Editing a minibinder against threonylcarbamoyl-AMP synthase

The target is threonylcarbamoyl-AMP synthase from Gammaproteobacteria.

Target sequence: MSKKESKHIEQGAKVVMNGGVIAYPTEGVFGLGCLPDNYEAVNRILNIKKRDIKNGLIVIVSSLHQLKGWVNLTSAHVNRIKNESEVVTWIVKKTNQVPIWVSGEHDSIAIRLTKHPIAAALCDISGSSLISTSANMSGEQPPSNQNSLQEQFCDIVDYIVAGECGMKNGSSMIKCIDTQEIIRPR

Starting binder sequence: MTKEEKLDKLIIKLAKQIAKGSTGEVPEDMIKFLFKHISKNHPKLSKGLTFKEFKKRFLKYLKKERKKR

Structure prediction before any mutation:
């Protein structure tokens, strides 16, 4: 990563660690993110998206141990997640330690082990998982480039992390970790 | 533990989670969601609990938890 990219990532991580909301690039589309255990930050994201709290939100990690206490992954689960070649969000049974504003009405959570270098670095530097949801207003398409992202979100979020998305498919496939059932195709 | 002590423990847990991540006013619709959560997942403990009483206890414990910080 360039020196300029590292500075933006460090600033984005600082913002989330202080309870802020950021916009940032992912493997798919630009995402909105915050610390998952920060209720006010999560609620800001829900309000931006006009998303019902009951629906739950995706959590990304750079390392599965960042989910400590939230899920009980077997070694088979870990191998499945780590060896997956596609961009997959996994539905995993949760413990009661997951905040209800993350899981909503579900007895599971949606997790993704991100390999996007910027998203992973944000998790690494903040020392935490992050909320990840598409950076769009309700009923609208997410911005396709940095200029659109800036135009739509500069006055709504606390910081926009510069960078490019992976973009090839738009959004991740969603699979159940236990059954490998595809809940949402690419 | 009594029914009331178990119920208070659940409400305190929610208040702790909110206090960890907030300092501002909690919107009414969030308090309603928390109440519906307890009612759905703990129907025996929450039997007879009104939203008004839940909100009163929740806000009391939230204030208490915020003072610990």
């Amino acid at each position: 990563m360039s020196k300029k990219e590292s500075k933006h990532i460090e600033q984005g991580a600082k913002v989330v660690m202080n309870g802020g909301v950021i916009a940032y690039p992912t493997e798919g589309v630009f995402g909105l993110g915050c610390l998952p255990d920060n209720y006010e930050a999560v609620n800001r994201i829900l309000n931006i998206k006009k998303r019902d709290i009951k629906n739950g939100l995706i959590v990304i990690v750079s390392s599965l141990h960042q989910l400590k206490g939230w899920v009980n992954l077997t070694s088979a689960h870990v191998n499945r997640i780590k060896n997956e070649s596609e961009v997959v969000t996994w539905i995993v049974k949760k413990t009661n330690q997951v905040p209800i504003w993350v899981s909503g009405e579900h007895d599971s959570i949606a997790i993704r082990l991100t390999k996007h270098p910027i998203a992973a670095a944000l998790c690494d530097i903040s020392g935490s998982s992050l909320i990840s949801t598409s950076a769009n207003m309700s009923g609208e398409q997410p911005p396709s480039n940095q200029n659109s992202l800036q135009e739509q979100f500069c006055d709504i979020v606390d910081y926009i992390v510069a960078g490019e998305c992976g973009m090839k498919n738009g959004s991740s496939m969603i699979k159940c970790i236990d059954t490998q059932e595809i809940i949402r195709p690419r | 533990m009594t029914k009331e002590e178990k119920l208070d423990k659940l409400i305190i847990k929610l208040a702790k989670q909110i206090a960890k991540g907030s300092t501002g006013e909690v919107p009414e619709d969030m308090i309603k969601f928390l109440f519906k959560h307890i009612s759905k997942n703990h129907p025996k403990l929450s039997k007879g609990l009104t939203f008004k009483e839940f909100k009163k206890r929740f806000l009391k414990y939230l204030k208490k938890e915020r003072k610990k910080r």

All structures and outcomes here are predictions from a structural model, plausible but untested by experiment.

Step 1. What does K13->Y do in the binder's first helix?

Result: It is predicted to weaken binding. The lysine only grazes the target's N96, and with tyrosine the binder can no longer be placed with confidence. A rigid ring may suit this edge less well than a flexible, charged chain, though so faint a contact explains little.

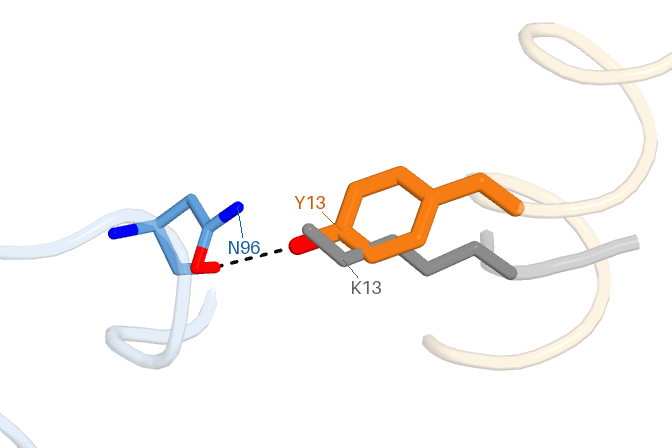
K13->Y beside target N96, with the old side chain in gray, the new one in orange and the target in blue. In every panel, a dashed line is a polar contact in that particular model; the discussion ignores those that don't recur across predictions.

Step 2. What about I18->A + I38->V, which shorten side chains in the first and second helices?

Result: Predicted binding is stronger, and this becomes the best design so far. Binder I18 rests against target Y39 and W101, while alanine reaches only Y39. Binder position 38 has no lasting target contact before or after.

The binder's nearby contacts also shift. Its G21 and T23 lose backbone hydrogen bonds to target E40, its G21 and G24 gain them to target N38 and Y39 respectively, and its S22 settles against Y39. A smaller residue 18 may let the loop seat differently, but neither edit is tested alone.

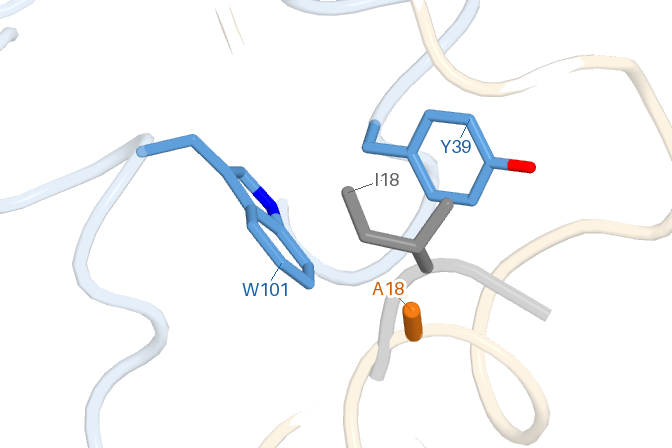
I18->A with target Y39 and W101.

Step 3. How does S22->I fare in the loop after the first helix?

Result: The calculation disfavors it. Serine lies against target Y39 and hydrogen bonds to target E40, whereas the isoleucine variant has no reliable bound arrangement. Isoleucine adds bulk and lacks the hydroxyl that can donate a bond to glutamate, and either difference could matter.

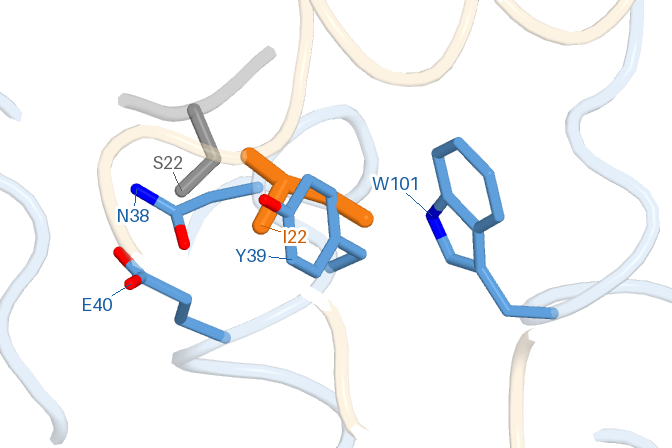
S22->I laid onto the earlier design's pose, with target N38, Y39, E40 and W101.

Step 4. What happens with F33->L in the second helix?

Result: Predicted binding is weaker. The phenylalanine spans target I53, K54, I100 and G104, and with leucine the binder's placement becomes uncertain. Leucine is still hydrophobic, so the missing ingredient is probably the ring's breadth, which bridges separate stretches of the target chain.

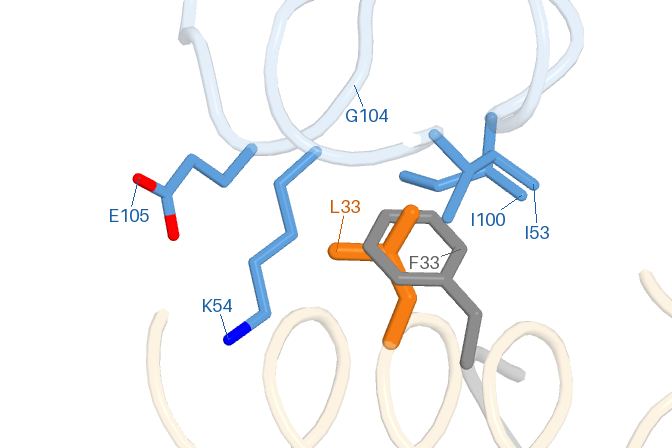
F33->L among target I53, K54, I100, G104 and E105.

Step 5. And M30->V, a turn earlier in that helix?

Result: This edit is predicted to weaken binding. Methionine reaches target Y39, N43, I53 and W101, but valine keeps only N43. The short, branched side chain seems unable to reach the hydrophobic surfaces that a long, flexible one covers.

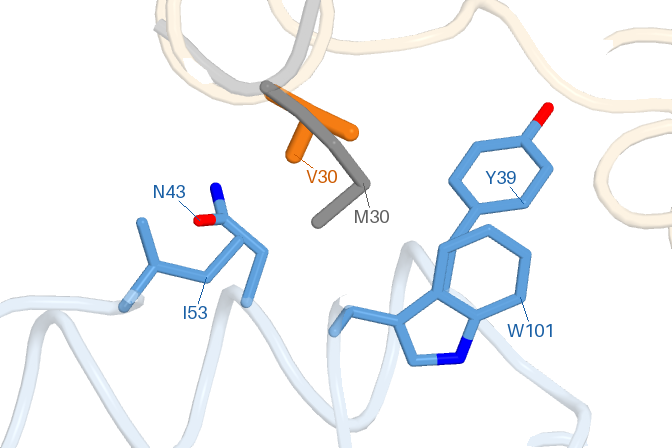
M30->V with target Y39, N43, I53 and W101.

Step 6. What does V26->I, one extra carbon in the loop, change?

Result: It is disfavored by the calculation. Both side chains lean on target Y39, but the binder's neighboring P27 loses its contact with target N43. The extra bulk may nudge the loop out of position.

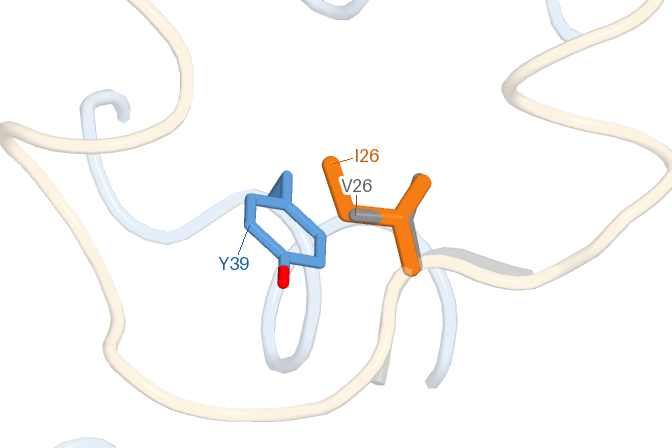
V26->I beside target Y39.

Step 7. How does F33->I compare with the best design so far?

Result: Predicted binding is much weaker. In place of the ring's fit against target I53, K54, I100 and G104, the model finds no convincing complex. Like leucine, isoleucine lacks a flat aromatic face. It also branches next to the backbone, which may account for the larger penalty within a helix.

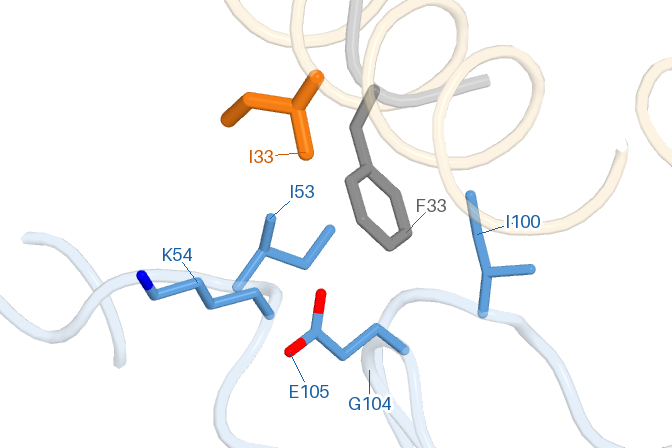
F33->I among target I53, K54, I100, G104 and E105.

Step 8. What comes of A18->L + F33->I + R66->M, one edit in each helix?

Result: The combination is strongly disfavored by the calculation. Beforehand, binder A18 touches target Y39, binder R66 hydrogen bonds to that tyrosine, and binder F33 covers the patch around target I53 and I100. Afterward, no placement is trustworthy. Leucine restores bulk at 18 and methionine lacks arginine's hydrogen bond donors, but F33->I is very costly alone, so their effects cannot be read.

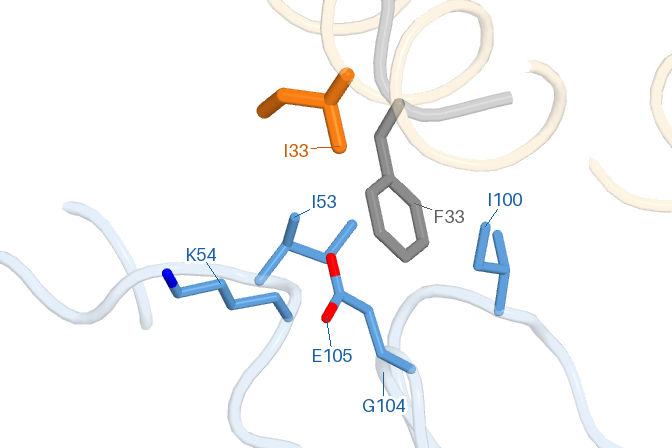
The F33->I edit of this combination, with target I53, K54, I100, G104 and E105.

Step 9. What is the effect of E25->G in the loop?

Result: It is predicted to weaken binding. Binder E25 hydrogen bonds through its backbone to target E40, and the glycine variant does not dock convincingly. Glycine could make the same bond, so the likelier cost is a floppier loop that holds its backbone less steadily.

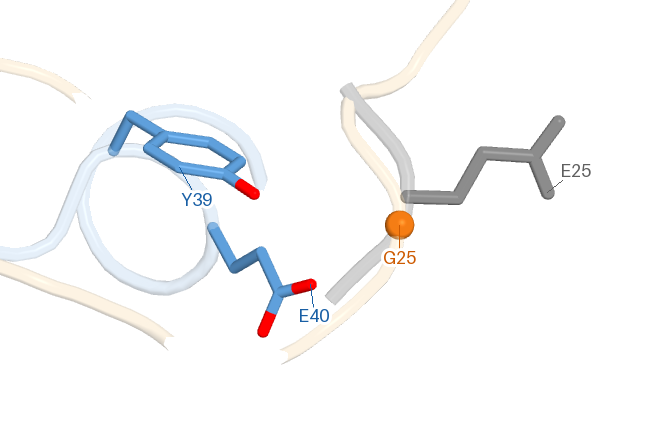
E25->G near target Y39 and E40.

Step 10. How does the pair K13->T + F33->L do?

Result: Predicted binding is weaker. Threonine gives up the lysine's glancing contact with target N96. Leucine keeps target I53 and I100 but loses K54 and G104, while binder S22 gains a hydrogen bond to target Y39. Since F33->L is also disfavored alone, its reduced coverage is a plausible cause.

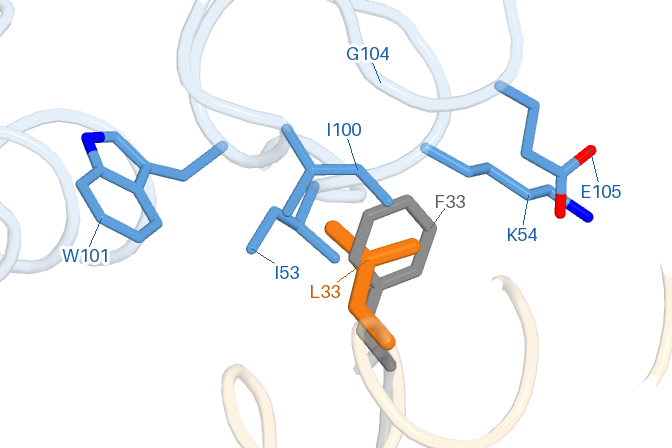
F33->L with target I53, K54, I100, W101, G104 and E105.

Step 11. What about T23->D + R66->K, in the loop and third helix?

Result: The calculation disfavors the pair. Binder T23 has no persistent target contact, while binder R66 hydrogen bonds to target Y39. The variant's position is too uncertain to assign new contacts. Lysine may not reproduce arginine's geometry, or aspartate may be repelled by target E40 near the loop.

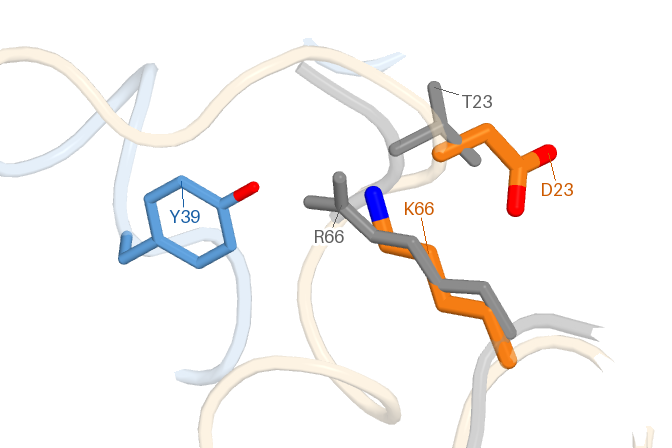
T23->D and R66->K with target Y39.

Step 12. What follows from K20->E + S22->K + L34->M?

Result: Together they are predicted to weaken binding. Binder K20 lightly touches target D37, and glutamate puts a like charge beside it. Lysine at 22 trades serine's hydrogen bond to target E40 for faint brushes with target N18, G19, N38 and Y39. Methionine at 34 keeps target I100 and adds W101, and binder L14 also meets I100. The repulsion and the lost bond may outweigh the added packing.

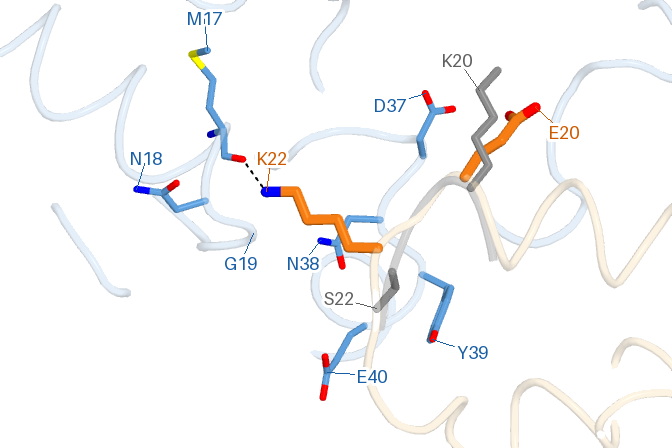
K20->E and S22->K with target residues including N18, G19, D37, N38, Y39 and E40.

Step 13. What does H37->Q do in the second helix?

Result: It is predicted to strengthen binding, and joins the step 2 edits in the best design so far. Histidine contacts target I100, while glutamine touches both I100 and E105. Its flexible, polar side chain may suit this boundary between hydrophobic and charged surface.

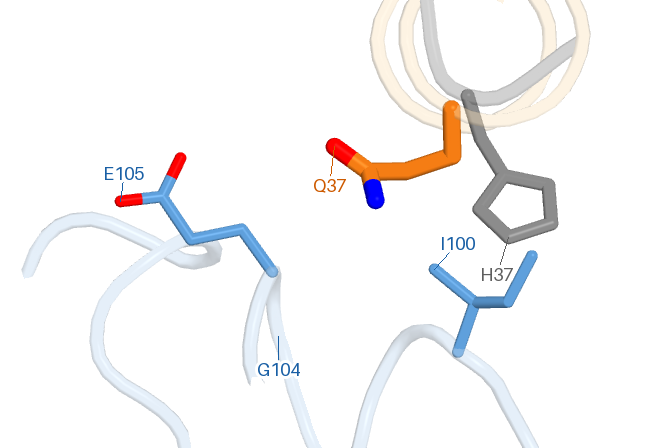
H37->Q with target I100, G104 and E105.

Step 14. How does Q17->E + F33->W fare?

Result: Predicted binding is far weaker. Binder Q17 hydrogen bonds to the backbone of target Q97, and binder F33 sits among target I53, K54, I100 and G104. With both replaced, the model cannot settle on a complex. Glutamate lacks the amide's hydrogen bond donor and tryptophan may be too large, but the two effects cannot be separated.

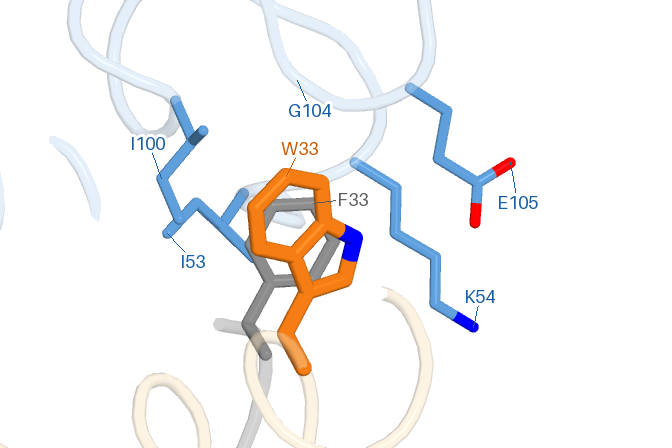
F33->W among target I53, K54, I100, G104 and E105.

Step 15. What does L34->M do by itself?

Result: Predicted binding is much stronger, and the edit is carried forward. Leucine touches target I100, whereas methionine also reaches target W101, and binder F33 gains contact with target E105. The longer, unbranched chain probably fits better, and its sulfur is well suited to an aromatic neighbor. This points to K20->E, S22->K or both as the liability in step 12.

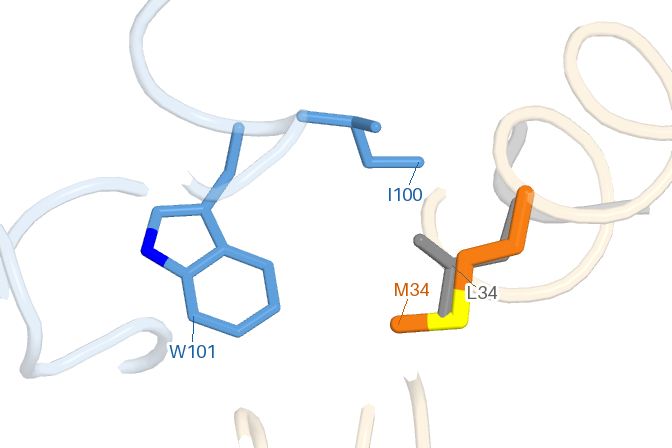
L34->M with target I100 and W101.

Step 16. What happens with D8->N + L14->H + D29->E, across the first two helices?

Result: The set is favored by the calculation and enters the best design so far. Binder L14 has no regular target contact, but histidine rests on target I100, and binder Q17 gains packing against target P99 and W101. Binder positions 8 and 29 stay out of steady contact. Histidine is the most visible candidate, though no edit is isolated and removing a negative charge at 8 could contribute.

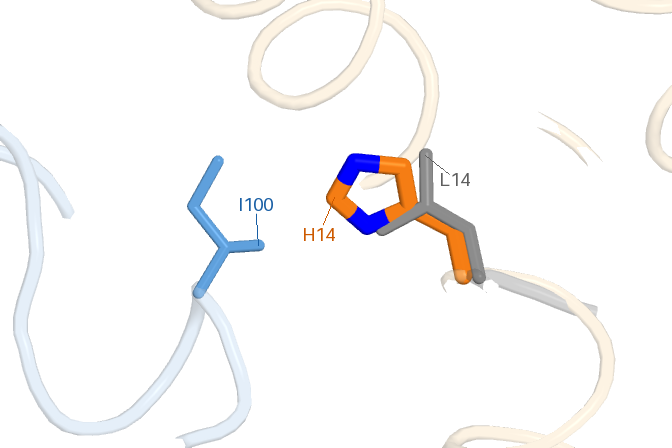
L14->H beside target I100.

Step 17. What does L10->E change in the first helix?

Result: Predicted binding is essentially unchanged, and the edit is not kept. Neither leucine nor glutamate engages the target consistently, which probably explains why so different a side chain matters so little.

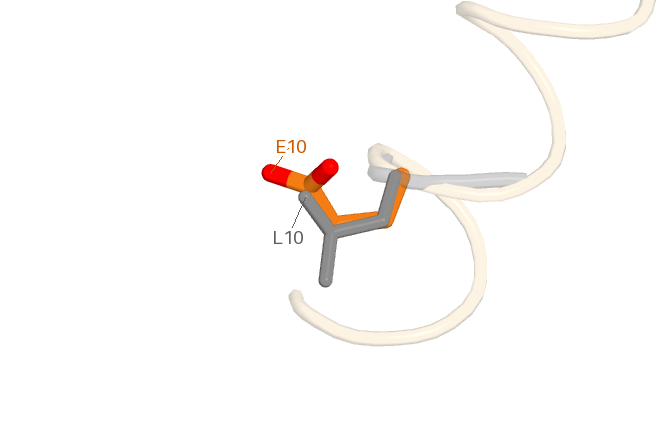
L10->E, with no target residue close enough to be drawn.

The best design overall comes from step 16 and carries D8->N + L14->H + I18->A + D29->E + L34->M + H37->Q + I38->V. Its predicted binding is much stronger than the starting design's, and its interface is modelled with confidence.

Final binder sequence: MTKEEKLNKLIIKHAKQAAKGSTGEVPEEMIKFMFKQVSKNHPKLSKGLTFKEFKKRFLKYLKKERKKR

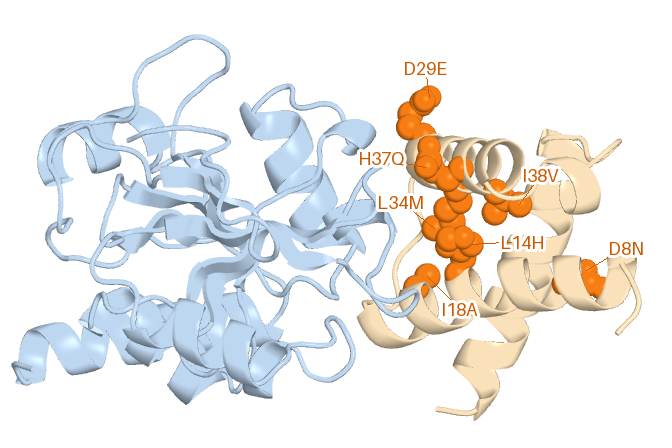
The whole final complex, with the target in pale blue, the binder in pale orange and the side chains that differ from the start as orange spheres.

Against this target, the predictions favor a second helix that covers the hydrophobic surface formed by target Y39, I53, I100 and W101. That means long, flexible methionines at binder positions 30 and 34, phenylalanine at 33, and glutamine at 37 reaching toward target E105. In the binder's first helix, the favored design has H14 on target I100, Q17 bonded to the backbone of target Q97, and a small A18 against target Y39, although the evidence for these comes from combined edits.

Around target Y39 and E40, the predictions favor leaving the binder's loop as it is, with a small, hydrogen bonding S22, backbone bonds from G24, and close packing by V26 and P27. On either side, binder K20 forms a salt bridge with target D37 and binder R66 hydrogen bonds to target Y39. The calculations argue against leucine or isoleucine at binder position 33, valine at 30, extra bulk at 22 or 26, glycine at 25, tyrosine at 13 and, less certainly, a negative charge beside target D37.